Mutating a minibinder against a CHC2-type zinc finger protein

The target is the zinc finger CHC2-type domain-containing protein from Eubacteriales.

Target sequence: MLRDDDIELVKSQVNMRMLAEHFGIRVYRNGLALCPFHNDRNPSMKVHSGYLEHDGYYCWACGAGGTIFNFVMDYCNLDFEAAVKYIAGAFGVRITGEQELSQEEKVKIFHQKRRRELEVELRTLSIQALSLLSKKIRLYERLQHCVEPFGELFCWISNQLPLLQGQWEELFEELYSKKGVGRIG

Starting binder sequence: MKEKAIKILIKALKEDPEAIKLLLKMLEESKKSDGSSEEQRRMLKRFIEAMIESMKESKEILEKLLKQ

All structures and effects on binding described here are computed predictions, and none has been tested by experiment.

1. Q: What do p.Lys11Asp and p.Ser54Gln do to the starting binder? A: The variant is predicted to bind better. Binder Lys11 lies against target Leu163 and Gln167, whereas the shorter Asp11 forms a hydrogen bond with Gln167. On the binder's second helix, Ser54 only grazes target Leu132, while the longer Gln54 reaches target Lys136. Either change could explain the gain, and both enter the running best.

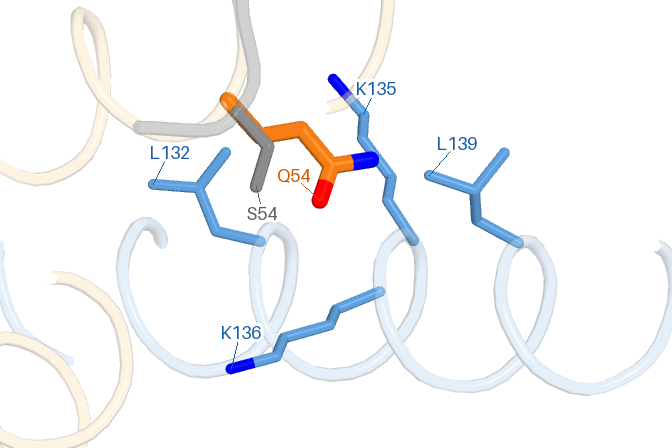
The p.Ser54Gln site, with the old side chain in gray, the new one in orange, and target Leu132, Lys135, Lys136 and Leu139 in blue. Here and below, any dashes link polar atoms that lie close in one sampled model; only those that persist from model to model count as bonds in the text.

2. Q: How does the running best respond to p.Ala12Asp with p.Lys64Gln? A: Predicted affinity falls sharply. Binder Ala12 sits just within reach of target Lys136, and binder Lys64 rests on target Leu125. An aspartate might seem a natural partner for the lysine, but it may lack room or water here. The variant cannot be placed reliably on the target, so this remains a guess.

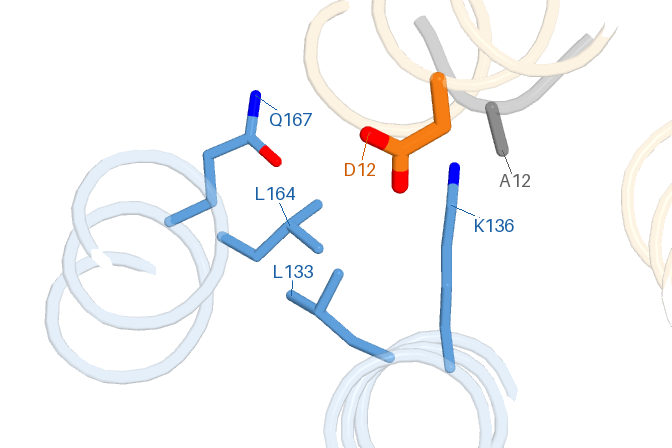
The p.Ala12Asp site beside target Leu133, Lys136, Leu164 and Gln167.

3. Q: What follows from p.Glu15Thr and p.Phe47Glu? A: The binder is predicted to bind worse, and it adopts a different pose. Binder Phe47 covers target Leu139, Arg142 and Leu143; Glu47 forms a salt bridge with Arg142 but gives up the leucines. Binder Glu15 touches target Trp156, while Thr15 merely brushes Lys136. The new charge pair apparently cannot repay the lost packing, and the running best stands.

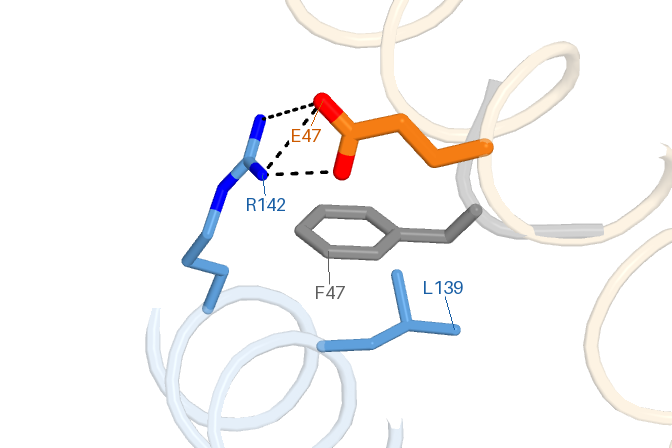
The p.Phe47Glu site near target Leu139 and Arg142, with the old binder laid onto the new pose.

4. Q: Suppose the mutations are p.Ala5Gly and p.Glu57Pro? A: The pair is predicted to be very harmful. In the running best, binder Ala5 meets target Ser126 and binder Glu57 leans on target Leu132; the variant yields no dependable complex. Both positions are helical. Glycine makes the backbone more flexible and proline removes a backbone hydrogen bond donor, so weakened helices are a plausible cause.

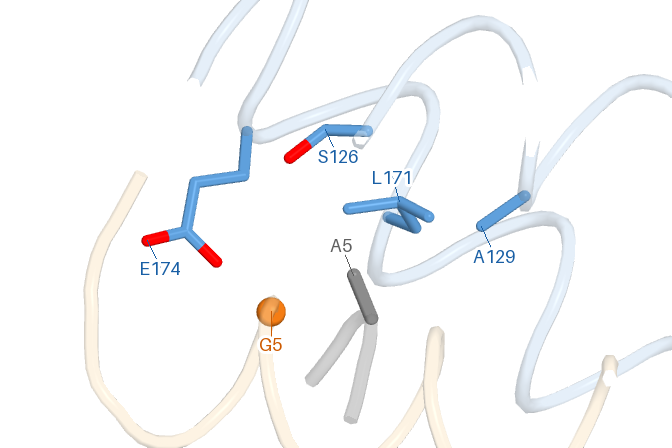
The p.Ala5Gly site near target Ser126, Ala129, Leu171 and Glu174, with the variant laid onto the earlier design's pose.

5. Q: What about p.Met1Leu, p.Lys2Ile and p.Glu57Lys together? A: Predicted affinity decreases steeply, and the binder's position becomes uncertain. Binder Met1 nestles among target Leu122, Arg123, Ser126, Glu174 and Leu175, with binder Lys2 also touching Leu122. At binder position 57, which contacts target Leu132, the charge reversal could bring repulsion from nearby target Lys135. The three effects cannot be separated.

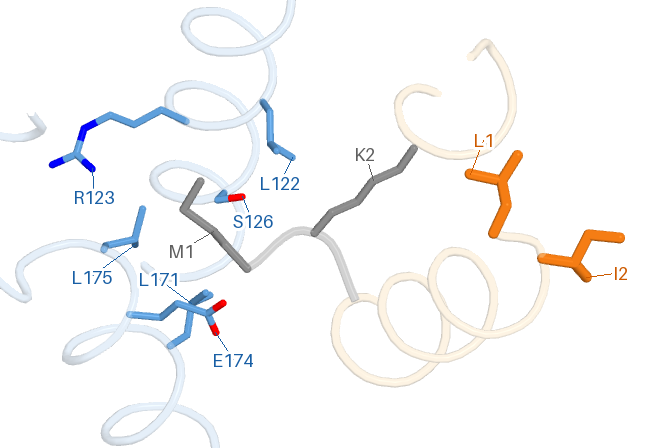
The p.Met1Leu and p.Lys2Ile sites near target Leu122, Arg123, Ser126, Leu171, Glu174 and Leu175, with the variant laid onto the earlier design's pose.

6. Q: How does p.Met1Leu fare alongside p.Ala19Ile and p.Ser58Trp? A: This variant is predicted to bind worse. Binder Leu1 keeps the methionine's contacts except target Arg123. Binder Ile19 adds target Tyr140 and Leu153 to alanine's contact with Trp156, and Trp58 rests on target Leu132 and Lys136, where serine hardly reaches Leu132. Elsewhere, binder Lys4 gains a salt bridge to target Glu170, but binder Asp11 loses its hydrogen bond to target Gln167 and binder Ala5 leaves target Ser126. With so much gained, the contacts do not clearly explain the decline.

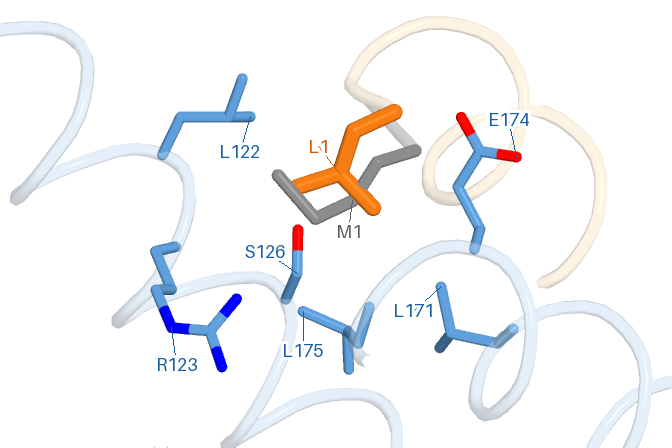
The p.Met1Leu site among target Leu122, Arg123, Ser126, Leu171, Glu174 and Leu175.

7. Q: What is the effect of p.Ala19Ser with p.Met43Gln? A: Predicted affinity falls a long way, and no trustworthy pose emerges. Binder Ala19 faces target Trp156, and binder Met43 lies on target Cys146. Both mutations put polar groups at largely nonpolar contacts, where they may shed water without finding a hydrogen bond partner.

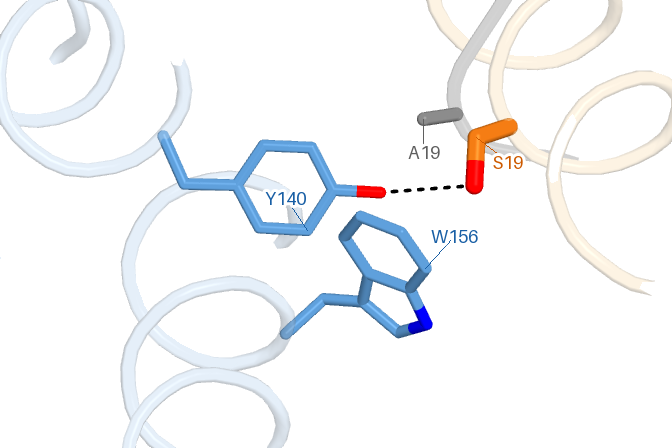
The p.Ala19Ser site beside target Tyr140 and Trp156.

8. Q: And if the binder carries p.Phe47Val and p.Gln68Asp? A: It is predicted to bind far worse, with its placement unresolved. Valine is hydrophobic but probably too small to span target Leu139, Arg142 and Leu143 as binder Phe47 does. Binder Gln68 touches target Leu122 and hydrogen bonds to the backbone of target Leu118; aspartate is shorter and brings negative charge near target Glu121. Either mutation could be responsible.

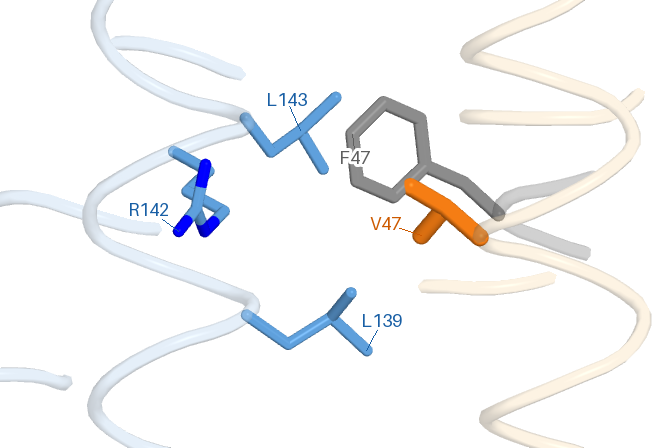
The p.Phe47Val site against target Leu139, Arg142 and Leu143.

9. Q: What comes of p.Leu23Phe, p.Ile61Pro and p.Leu65Phe? A: The combination is predicted to be severely harmful. Binder Leu23 fits against target Leu143 and Leu153, binder Ile61 against target Leu125, Gln128 and Leu132, and binder Leu65 against target Leu125. Proline may break the second helix, and the aromatic rings may crowd their sites, but there is no credible model of the complex in which to check.

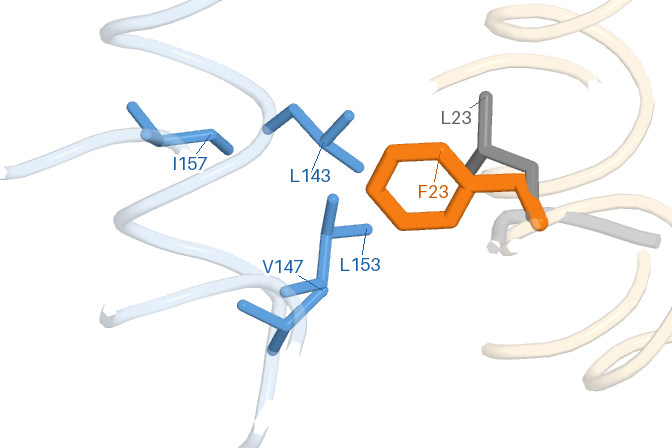
The p.Leu23Phe site near target Leu143, Val147, Leu153 and Ile157, with the variant laid onto the earlier design's pose.

10. Q: Where do p.Ala19Asn and p.Gln54Glu lead? A: Predicted affinity decreases greatly, and the docking is left in doubt. Binder Gln54 lies along target Lys136, so glutamate could in principle pair with that lysine. Asparagine at binder position 19, however, puts a polar group where alanine meets target Trp156. This echoes the serine variant, though neither tests position 19 alone.

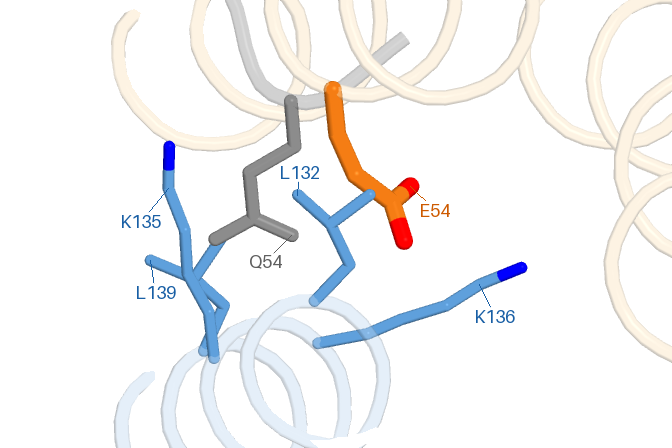
The p.Gln54Glu site beside target Leu132, Lys135, Lys136 and Leu139.

11. Q: What happens with p.Lys4Leu and p.Ile61Val? A: Predicted affinity rises. Binder Leu4 gives up lysine's salt bridge with target Glu174, keeps contact with Glu170 and adds Leu171. Binder Val61 holds target Gln128 and Leu132 but no longer reaches Leu125, while binder Glu57 gains a salt bridge to target Lys135. Leucine meeting leucine may be worth more than an exposed charge pair. Both mutations join the running best.

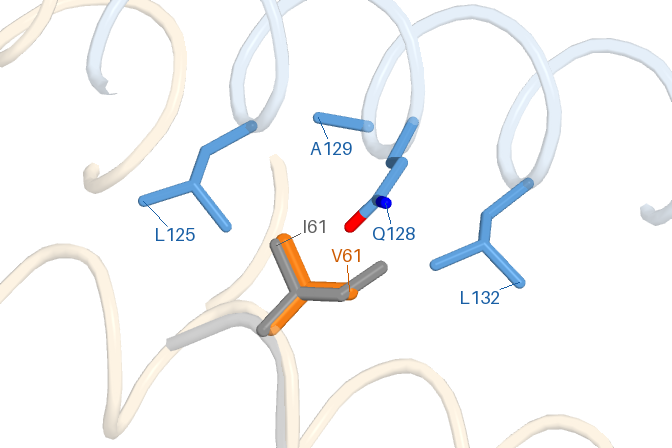
The p.Ile61Val site facing target Leu125, Gln128, Ala129 and Leu132.

12. Q: How do p.Glu15Gly and p.Val61Arg affect this running best? A: The variant is predicted to bind much worse and finds no convincing pose. Binder Glu15 only skims target Trp156 and Gln160, so glycine may cost more in helix stability than in contact. Arginine puts a long, charged chain where binder Val61 meets target Gln128 and Leu132, probably a poor match for this leucine-rich stretch.

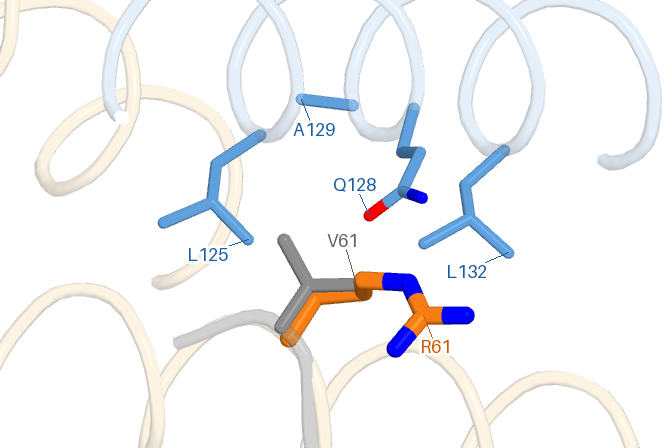
The p.Val61Arg site facing target Leu125, Gln128, Ala129 and Leu132.

13. Q: What do p.Glu18Tyr, p.Phe47Glu and p.Lys64Glu do together? A: Predicted affinity falls heavily, and the complex cannot be modelled with confidence. Binder Glu18 touches target Trp156, and binder Lys64 touches target Leu125. Removing the binder's Phe47 ring from target Leu139, Arg142 and Leu143 is a likely contributor, given the earlier variants, although the other mutations may add to the loss.

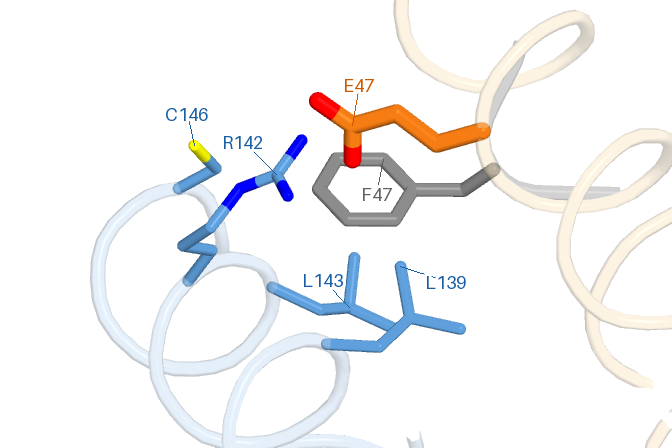
The p.Phe47Glu site near target Leu139, Arg142, Leu143 and Cys146, with the variant laid onto the earlier design's pose.

14. Q: What is the result of p.Met51Ala, p.Glu57Asp and p.Gln68Arg? A: They are predicted to be very harmful, and the pose shifts. Binder Met51 covers target Leu139 and Tyr140, but alanine scarcely reaches Leu139. Binder Asp57 loses glutamate's salt bridge to target Lys135. Binder Arg68 turns a hydrogen bond with target Glu121 into a salt bridge and touches Leu122, yet approaches the like charge of target Arg114. Binder Met1, Ile8 and Asp11 also lose contacts, suggesting that the disturbance spreads to the first helix.

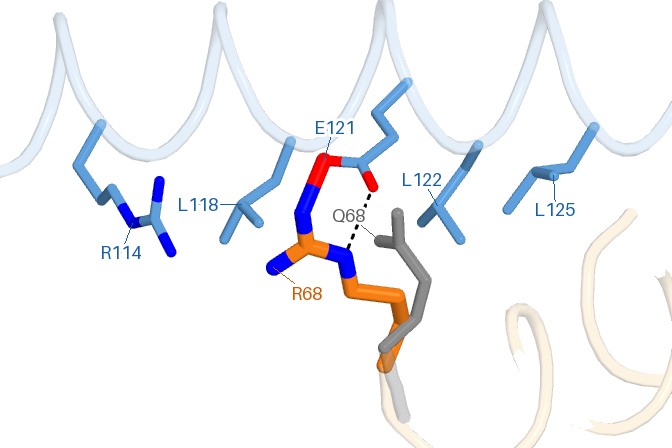
The p.Gln68Arg site near target Arg114, Leu118, Glu121, Leu122 and Leu125.

15. Q: How does p.Phe47Glu fare when paired with p.Gln68Leu? A: Predicted affinity decreases markedly, leaving no reliable pose. The binder loses the aromatic ring that covers target Leu139, Arg142 and Leu143, and leucine cannot make binder Gln68's side-chain hydrogen bond to target Glu121. Since every variant lacking Phe47 has lost ground, this result says little about Leu68 itself.

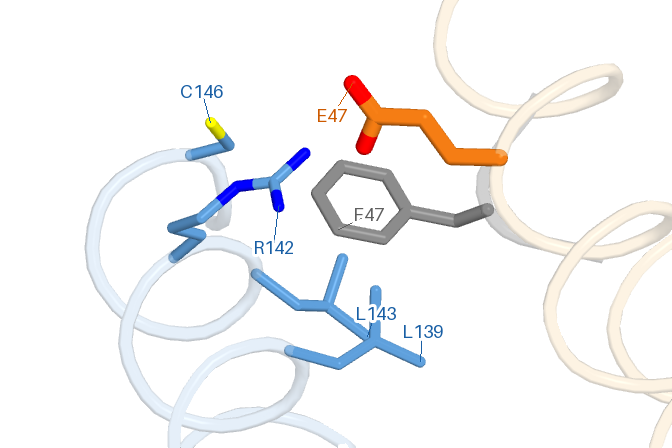
The p.Phe47Glu site beside target Leu139, Arg142, Leu143 and Cys146, with the variant superposed on the earlier design's pose.

16. Q: What about p.Gln68Leu with p.Ala19Val and p.Val61Ile? A: This variant is predicted to bind far better. Binder Leu68 trades the hydrogen bond for packing against target Glu121 and Leu122. Restoring binder Ile61 recovers target Leu125, and binder Val19 offers target Trp156 more nonpolar surface than alanine. These gains seem to outweigh binder Glu18 and Leu22 leaving target Trp156, and binder Gln54 losing a hydrogen bond to the backbone of target Leu132. All three mutations pass into the running best, with the credit undivided.

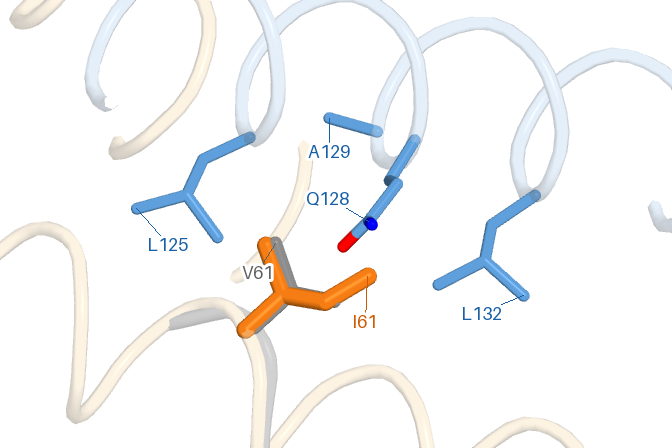
The p.Val61Ile site facing target Leu125, Gln128, Ala129 and Leu132.

17. Q: What do p.Ala5Val, p.Asp16Glu and p.Leu22Met bring? A: Predicted affinity increases. Binder Val5 stays on target Ser126. Binder Glu16 keeps the salt bridge to target Lys136 and now also lies along it. Binder Met22 extends beyond target Glu152 to Leu153 and Trp156, and binder Glu15 gains a hydrogen bond to target Tyr140. Although binder Met1, Ile8 and Leu9 each give up an interaction, a closer fit around the target's aromatic residues may compensate. The running best takes all three mutations.

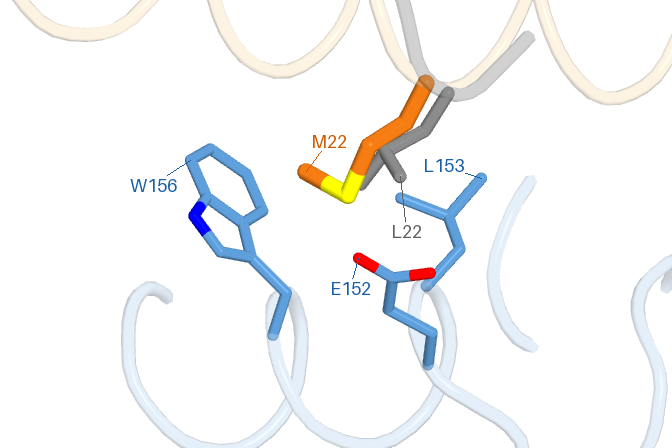
The p.Leu22Met site against target Glu152, Leu153 and Trp156.

18. Q: What changes with p.Met1Trp, p.Glu16Trp and p.Lys64Val? A: The binder is predicted to bind far worse. Binder Met1 contacts target Leu122, Ser126, Leu171, Glu174 and Leu175, but the rigid Trp1 keeps only Glu174. Binder Trp16 loses the salt bridge to target Lys136 and hydrogen bonds to Tyr140, apparently displacing binder Glu15 and Val19 from that tyrosine. Binder Val64, like lysine, rests on target Leu125. The losses around the tryptophans are the likeliest explanation, and none of these mutations is kept.

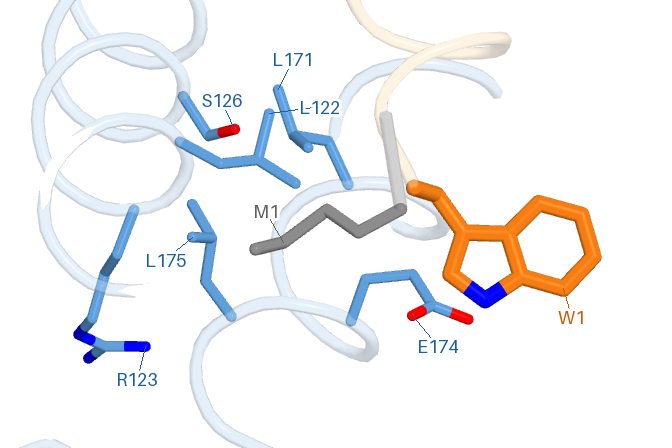
The p.Met1Trp site near target Leu122, Arg123, Ser126, Leu171, Glu174 and Leu175.

The best design overall is variant 17, which is predicted to bind far better than the start and has a confidently modelled interface. It carries p.Lys4Leu, p.Ala5Val, p.Lys11Asp, p.Asp16Glu, p.Ala19Val, p.Leu22Met, p.Ser54Gln and p.Gln68Leu.

Final binder sequence: MKELVIKILIDALKEEPEVIKMLLKMLEESKKSDGSSEEQRRMLKRFIEAMIEQMKESKEILEKLLKL

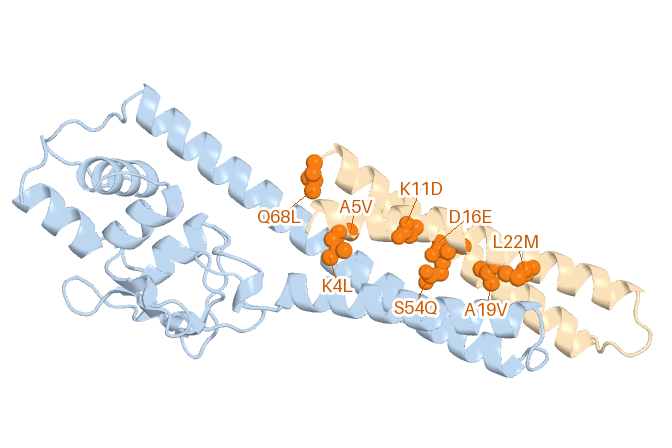
The final complex, with the target in pale blue, the binder in pale orange, and side chains that differ from the start as orange spheres.

What does this target want from a binder? With the caution that no mutation is tested alone, the predictions favor two intact helices laying well-fitted nonpolar side chains along the target's helices. Binder Phe47 and Met51 cover the patch around target Leu139, Tyr140 and Leu143, with the aromatic ring at 47 the best-supported preference. Binder Val19, Met22, Leu23 and Met26 supply aliphatic surface around target Leu153 and Trp156. Flexible Met1 and Leu4 suit the region of target Leu171, while binder Ile61, Leu65 and Leu68 line the stretch around target Leu122 and Leu125.

Polar residues are favored where they have partners: binder Asp11 with target Gln167, Glu15 and Glu16 with target Lys136, Glu15 also with target Tyr140, Gln54 with the backbone of target Leu132, and Glu57 with target Lys135. The predictions argue against glycine or proline in the helices, polar groups at binder position 19, charge at 47 or 61, smaller side chains at 47, 51 or 57, and tryptophan at 1 or 16. Above all, they discourage giving up broad hydrophobic contact for a salt bridge.